Substitutions in a minibinder against a GNAT-family acetyltransferase

Target, a GNAT-family acetyltransferase from Methanosarcinaceae: MPLSLHPINTERLYLLPATSELYLLELHDRQAFASALNAHVPEEWPPDQITPEVIEDFIGRIQARNRKLWSFYWFLSQESPEQPVLIGSGGFLAHEDGTLEIGYSLLDAYQGRGYATEAVQSMTQWAFSSLKSNSIVAYTYPHLKASVRVLEKNGFIFKGEGPEKGTIAYEFLNKN

Starting binder, 67 residues: GKVWLQVNIAPNPDGTVQILAIIFHRRDDGKLDVHAERFKVPNDPESIKRQLREVYELYLKKKEEYQ

The two are predicted to dock like this:
């Protein structure tokens, strides 16, 4: 059974839950994908980190009968008067020990405007309230200063080396 | 083939409710046709129910078109 997700609204963003059907459209039919999101999908979509192989992995995780917790969203900016614009994506992967790992990506044109900070804040609040998680981990590289700033602005604290060579780990603990 | 409706409902910060309706049709060749509409309504039960009735009518109309 896939995790039941609900959309999340922030001040400027609509976070639309991902499904395997929508991922298949993202892979194979950009126009139908944009129609399904009811949004403009920029020509640059997706961010470099979101390869077809990554999307296929996400589809497999959603469809697996013994799947782990998986919750992912497309970030739609609602600032344009004509229609929302797809600017990023992000979400959670649950580890076997119950720890949630958060990840996110923005298109280059939308970096530096507080969107990632806003999205991460809303997703972490959702995870603590809805998933009853005690902590969230994030992994990044030390040279990715914008990523580090987003984590620090959201109250994540440096924890040490990450699981892959060259990465660092951050953690946000749920305060009672 | 198969036709189905996905409805996404969330309150907006301005006190309205956003409804995104996505209607899928799986064609006999396995491809998907998609029609989606987005609505904003006041956050009260009668406005939401009225909009959801219109969404259901849209779904039935699209289902008939695909049949």
């Amino acid at each position: 059974m896939p995790l039941s997700l609900h959309p999340i609204n922030t001040e400027r963003l609509y976070l639309l839950p991902a499904t395997s059907e929508l991922y298949l459209l993202e892979l194979h039919d950009r126009q139908a994908f944009a129609s399904a999101l009811n949004a403009h999908v920029p020509e640059e979509w997706p961010p470099d980190q979101i390869t077809p192989e990554v999307i296929e992995d996400f589809i497999g995780r959603i469809q697996a009968r013994n799947r782990k917790l998986w919750s992912f969203y497309w970030f739609l900016s609602q600032e344009s008067p004509e229609q929302p614009v797809l600017i990023g994506s992000g979400g959670f992967l649950a580890h076997e020990d119950g720890t949630l790992e958060i990840g996110y990506s923005l298109l280059d044109a939308y970096q530096g405007r507080g969107y990632a900070t806003e999205a991460v804040q809303s997703m972490t609040q959702w995870a603590f309230s809805s998933l009853k998680s005690n902590s969230i981990v994030a992994y990044t590289y030390p040279h990715l200063k914008a990523s580090v700033r987003v984590l620090e602005k959201n109250g994540f604290i440096f924890k040490g080396e990450g699981p892959e060579k060259g990465t660092i780990a951050y953690e946000f603990l749920n305060k009672n | 083939g198969k036709v189905w409706l996905q409805v996404n409902i969330a309150p907006n910060p301005d006190g309205t409710v956003q409804i995104l309706a996505i209607i899928f049709h799986r064609r006999d060749d396995g491809k998907l046709d998609v029609h989606a509409e987005r609505f904003k309504v006041p956050n009260d039960p009668e406005s939401i129910k009225r909009q959801l009735r219109e969404v259901y009518e849209l779904y039935l109309k699209k289902k008939e078109e695909y049949q």

The site on the target includes a loop running through Pro7, Asn9, Thr10 and Glu11, strand residues Tyr14 and Leu16, and a helical surface bearing Glu21, Leu22, Leu25 and Ala36, followed by Asn38. The binder lays three strands across it. All structures and binding effects here are computed, and none is measured. Each round is compared with the reference, the best design up to that point.

Round 1 tests A36L, on the binder's third strand. Predicted binding trails that of the reference by a wide margin. The binder's Ala36 rests against the target's own Ala36 and forms a backbone hydrogen bond to target Asn38. With leucine, no reliable complex emerges. A larger side chain probably cannot fit where the backbones come this close, and alanine stays.

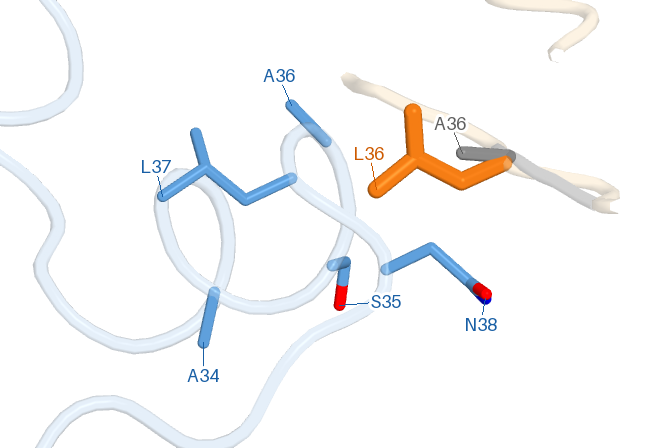
A36L, laid onto the earlier design's pose near target Ser35, Ala36, Leu37 and Asn38, with the old side chain gray, the new one orange and target residues blue. Only one of the repeated predictions is pictured each time, with dashes for its possible hydrogen bonds; the text counts only contacts that most of the models share.

In round 2, when L20F is introduced on the second strand, the modelled complex is about as tight as before. Phenylalanine keeps the leucine's contacts with target Leu16 and Asn38 and adds Leu37. Elsewhere, binder Val34 reaches target Ala32, while binder Asn8 leaves target Leu16. The patch seems to accept a ring without rewarding it, so leucine is retained.

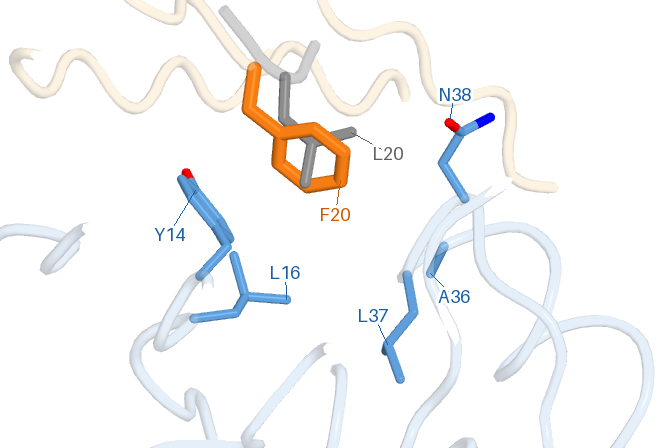
L20F with target Tyr14, Leu16, Leu37 and Asn38.

Round 3 places V34I on the third strand, and it is predicted to be very unfavorable to binding. Valine lies against target Ala36, whereas the isoleucine variant cannot be placed on the target with confidence. The difference is one methylene group, which suggests a snug fit against the helix. Valine stays.

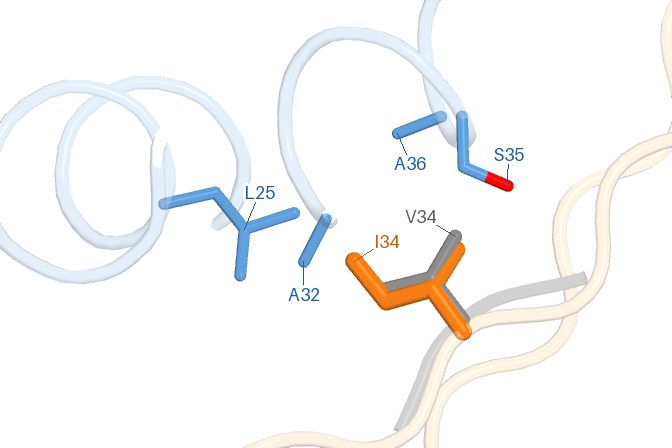
V34I with target Leu25, Ala32, Ser35 and Ala36.

Round 4 tests P13Y, in the loop after the binder's first strand, and it greatly enhances predicted affinity. Proline only grazes target Asn9, Thr10 and Glu11, while tyrosine settles against Thr10 and Glu11. Its broad ring plausibly covers surface that proline leaves open, though freeing the backbone from proline may also help. This variant becomes the reference.

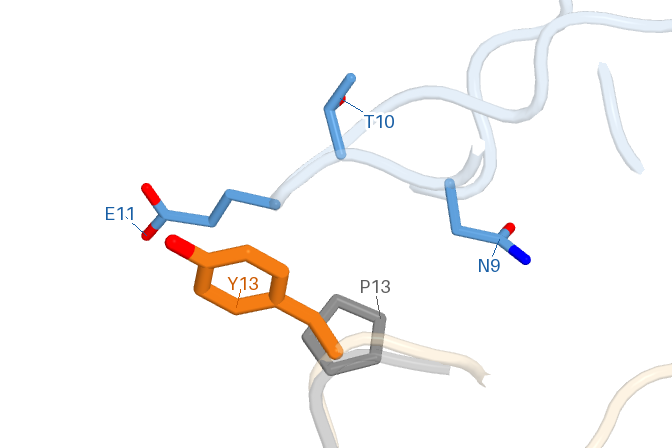
P13Y with target Asn9, Thr10 and Glu11.

Round 5 returns to V34I, now alongside binder Tyr13, and the variant is expected to bind far more loosely. Valine here touches target Ser35 as well as Ala36, and isoleucine again yields no dependable pose. The improved loop evidently does not offset the presumed crowding, and valine is kept.

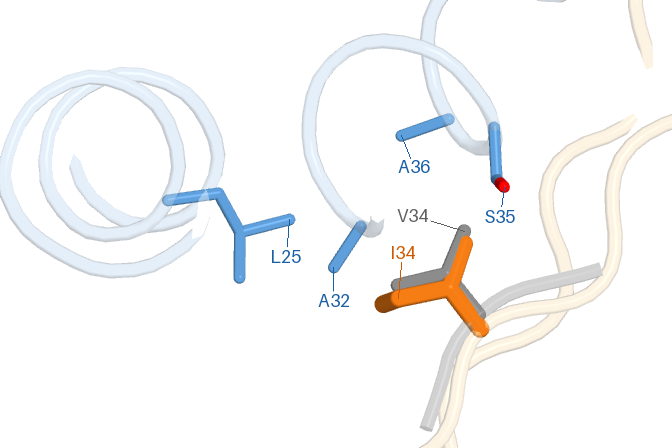
V34I in the Tyr13 design, with target Leu25, Ala32, Ser35 and Ala36.

Round 6 tries F24Y on the second strand, and computed binding resembles that of the reference. Phenylalanine leans on target Leu22, while tyrosine only brushes Glu21, Leu22 and Leu25. The added hydroxyl finds no hydrogen bond to the target, and the lighter contact has no apparent cost. Phenylalanine remains.

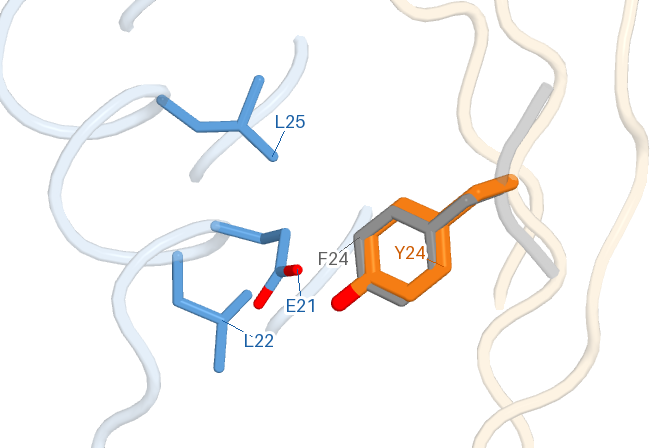
F24Y with target Glu21, Leu22 and Leu25.

In round 7, L20M makes the predicted complex weaker. Methionine keeps target Leu16 and reaches Tyr14 and Leu37, but gives up Asn38. Binder Asn8 also loses target Leu16, although that happened without penalty in L20F. The likelier causes are the lost Asn38 contact, which leucine and phenylalanine both make, and methionine's flexibility. Leucine stays.

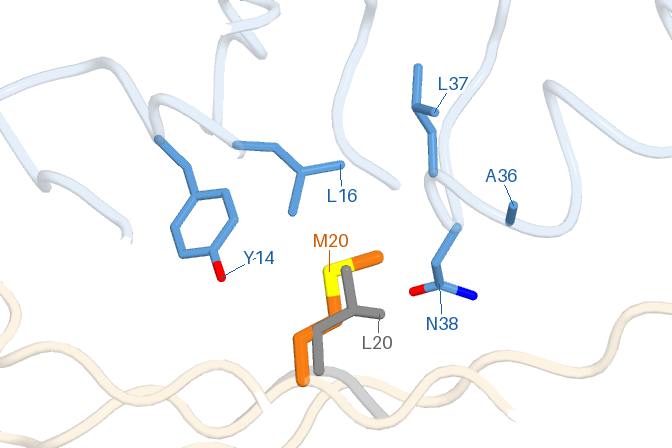
L20M with target Tyr14, Leu16, Leu37 and Asn38.

Round 8 tests N12D, at the end of the first strand, and it appears unfavorable to modelled binding. In this reference, the asparagine sits at the fringe of target Asn9 and Gln78. Aspartate presses closer to Asn9, but the backbone hydrogen bond from binder Ala36 to target Asn38 disappears. A negative charge without a partner may be costly here, though the contacts do not settle the cause. Asparagine is retained.

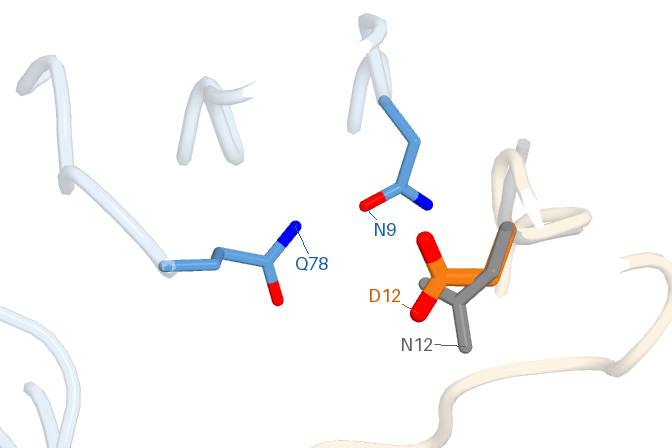
N12D with target Asn9 and Gln78.

Round 9 tries A36T, which diminishes predicted affinity. Threonine hydrogen-bonds to the backbone of target Ser35 and Ala36 and touches Ala36 and Asn38. Binder Tyr13 also gains target Asn9, and binder Val34 gains target Ala32. However, alanine's backbone hydrogen bond to Asn38 is gone. Even a modest branch may disturb the backbone pairing by more than the new contacts repay, so alanine stays.

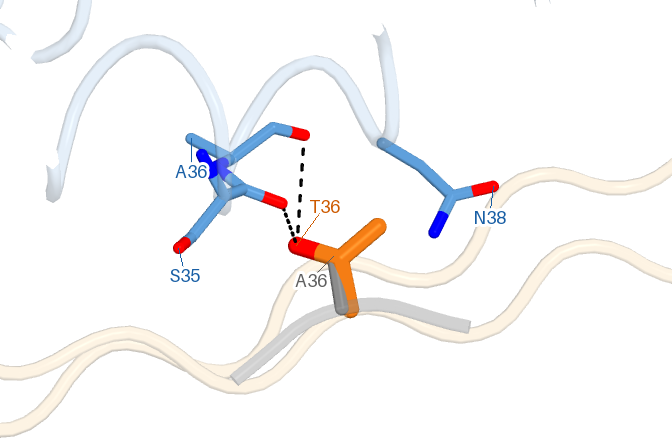
A36T with target Ser35, Ala36 and Asn38.

With F24I in round 10, the binder is expected to hold the target more loosely. Isoleucine meets target Glu21 in place of Leu22. Binder Gln6 gains a hydrogen bond to target Thr19 and binder Ile22 picks up target Leu22, but the third strand loses both its backbone bond to target Asn38 and the contact of binder Arg38 with target Pro84. Since tyrosine is tolerated, a ring may help seat the whole sheet. Phenylalanine is kept.

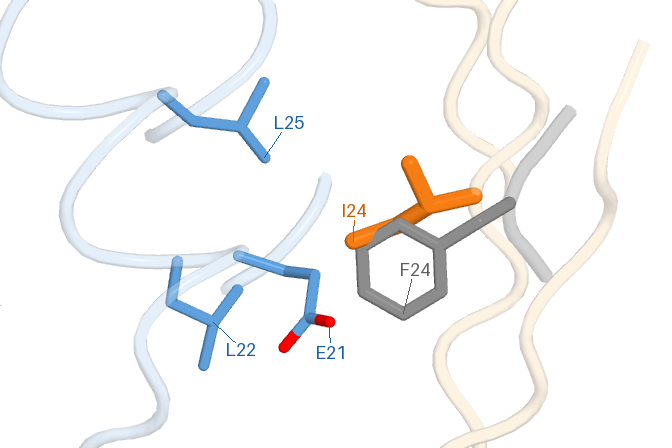
F24I with target Glu21, Leu22 and Leu25.

Round 11 tests I22Q on the second strand, and predicted binding surpasses that of the reference. Isoleucine simply rests on target Ala36, whereas glutamine hydrogen-bonds to that residue's backbone. The amide probably satisfies an exposed carbonyl near the end of the helix, which a hydrocarbon cannot do. Binder Val34 loses its contact with target Ser35, but the variant becomes the reference, carrying P13Y/I22Q.

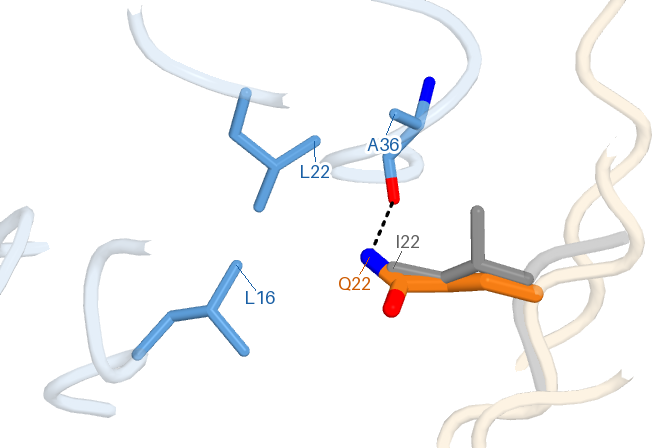
I22Q with target Leu16, Leu22 and Ala36.

In round 12, when L32V is introduced on the third strand, the modelled complex is tighter. Both side chains contact target Leu25, and with valine in place, binder Val34 regains target Ser35. The shorter residue may let the strand sit closer to the target, and valine is also well suited to a strand backbone. The reference now carries P13Y/I22Q/L32V.

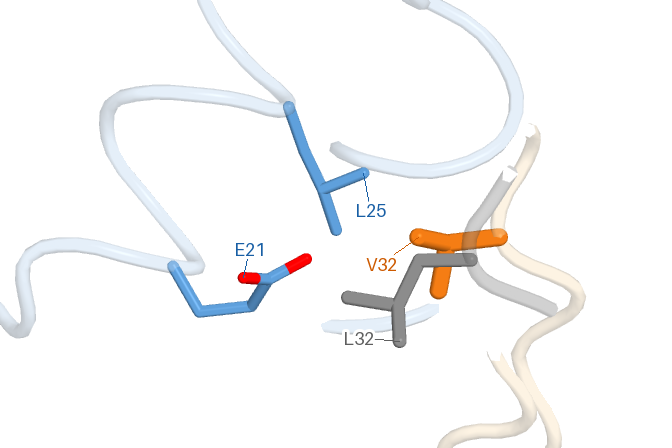
L32V with target Glu21 and Leu25.

Round 13 places A36Q in the reference, and it is predicted to be highly unfavorable to binding. Alanine still touches target Ala36 and pairs with the Asn38 backbone, while glutamine gives no credible complex. With leucine, threonine and glutamine all faring worse, the limit here looks like size more than polarity. Alanine stays.

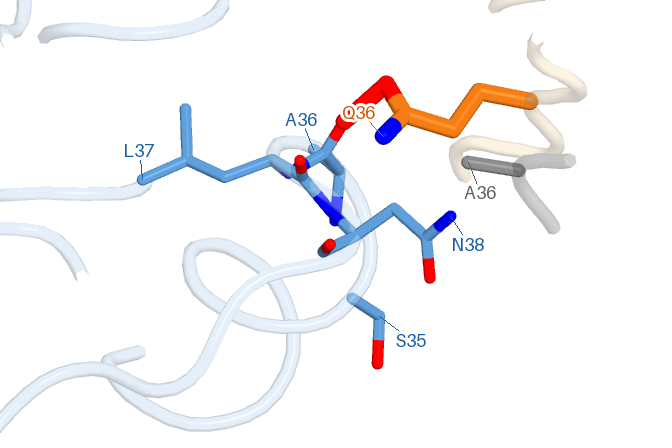
A36Q with target Ser35, Ala36, Leu37 and Asn38.

Round 14 tries Q18Y on the second strand, which sharply diminishes computed affinity. Glutamine lies against target Tyr14 and hydrogen-bonds to Asn9 and Gln78. Tyrosine keeps only the Tyr14 contact. Binder Ala10 gains a backbone bond to target Asn9, but binder Asn8 loses target Pro7 and binder Leu20 loses target Asn38. The ring apparently cannot replace an amide bridging two polar partners, and glutamine remains.

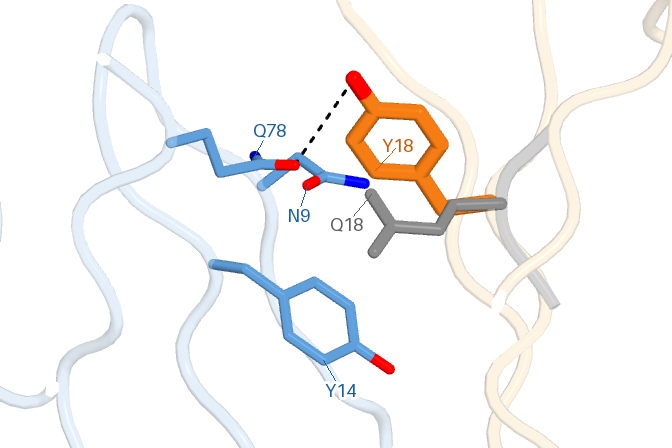
Q18Y with target Asn9, Tyr14 and Gln78.

With Q18M in round 15, the binder is expected to bind much more loosely. Methionine is close to glutamine in size and still touches target Tyr14, but it makes neither hydrogen bond, and binder Leu20 again loses target Asn38. This points to the missing amide, more than bulk, as the problem in both variants. Glutamine is kept.

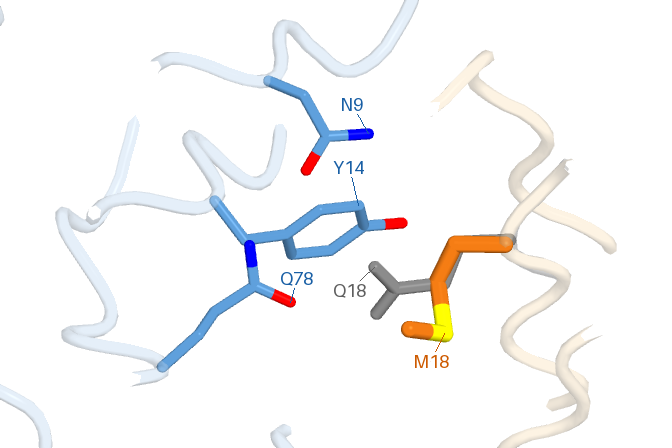
Q18M with target Asn9, Tyr14 and Gln78.

Round 16 tests Y13K, and predicted binding falls short of the reference. Lysine keeps target Thr10 but loses Glu11, forming no salt bridge with it despite the opposite charge. This loop seems better served by a broad, rigid surface than by a flexible charged chain, so tyrosine stays.

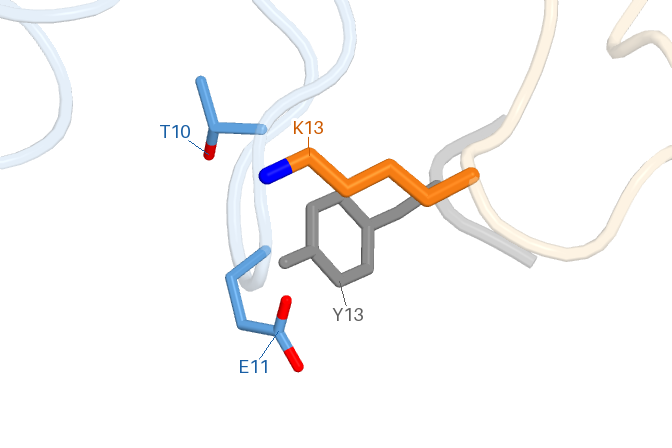
Y13K with target Thr10 and Glu11.

In round 17, A10I on the first strand makes the modelled complex far weaker. Alanine touches only target Pro7, and isoleucine adds Asn9 and Tyr14. Yet binder Asn12 loses its hydrogen bond to target Asn9, and target Asn38 loses both the contact from binder Leu20 and the backbone bond from binder Ala36. The larger side chain may wedge the sheet away from the target. Alanine is retained.

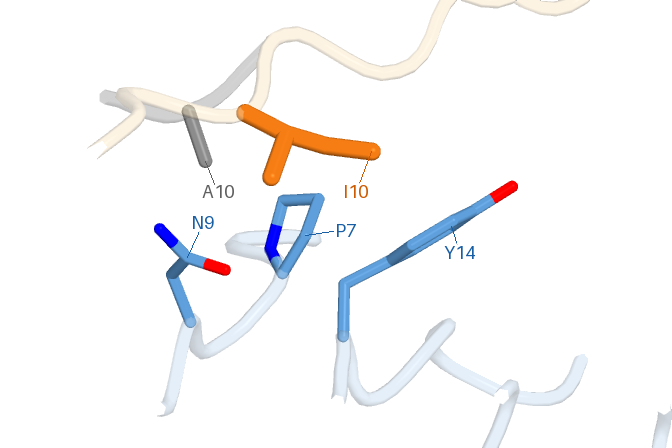
A10I with target Pro7, Asn9 and Tyr14.

The best design overall carries P13Y/I22Q/L32V. It is predicted to bind far better than the starting binder, with a confidently modelled interface.

Final binder: GKVWLQVNIAPNYDGTVQILAQIFHRRDDGKVDVHAERFKVPNDPESIKRQLREVYELYLKKKEEYQ

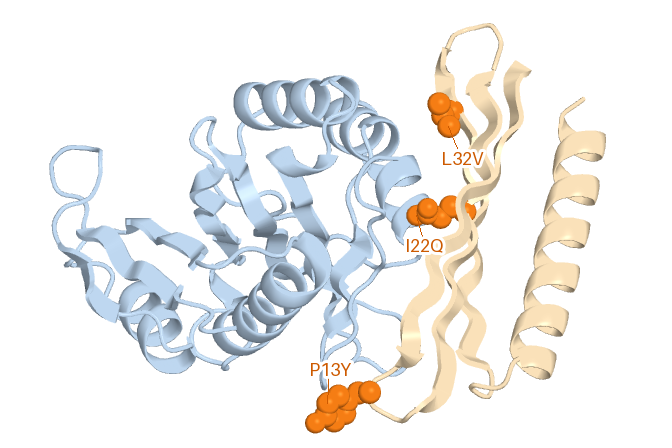
The final complex, with the target pale blue, the binder pale orange and the side chains changed by P13Y/I22Q/L32V as orange spheres.

Against this target, the predictions favor a close-fitting sheet with well-placed hydrogen bonds. Binder position 18 wants glutamine, linking target Asn9 and Gln78, and position 22 prefers glutamine to isoleucine, reaching the backbone of target Ala36. Position 13 favors tyrosine over target Thr10 and Glu11. Position 20 accepts leucine or phenylalanine against target Leu16 and Asn38, and position 24 accepts phenylalanine or tyrosine near target Leu22. Where the sheet comes close, the predictions favor compact residues: alanine at binder positions 10 and 36, and valine at 32 and 34.

Other contacts in the final model are not tested by substitution. Binder Pro11 makes a backbone hydrogen bond to target Asn9, binder Arg38 hydrogen-bonds to target Leu37 and Asn38, and binder Arg26 forms a salt bridge with target Glu21.

The predictions argue most strongly against added bulk at binder positions 10, 34 and 36 and against removing the amide at 18. They also disfavor aspartate at 12, lysine at 13, methionine at 20 and isoleucine at 24. Extra contacts do not help in these models when they come at the cost of the backbone pairing with target Asn38.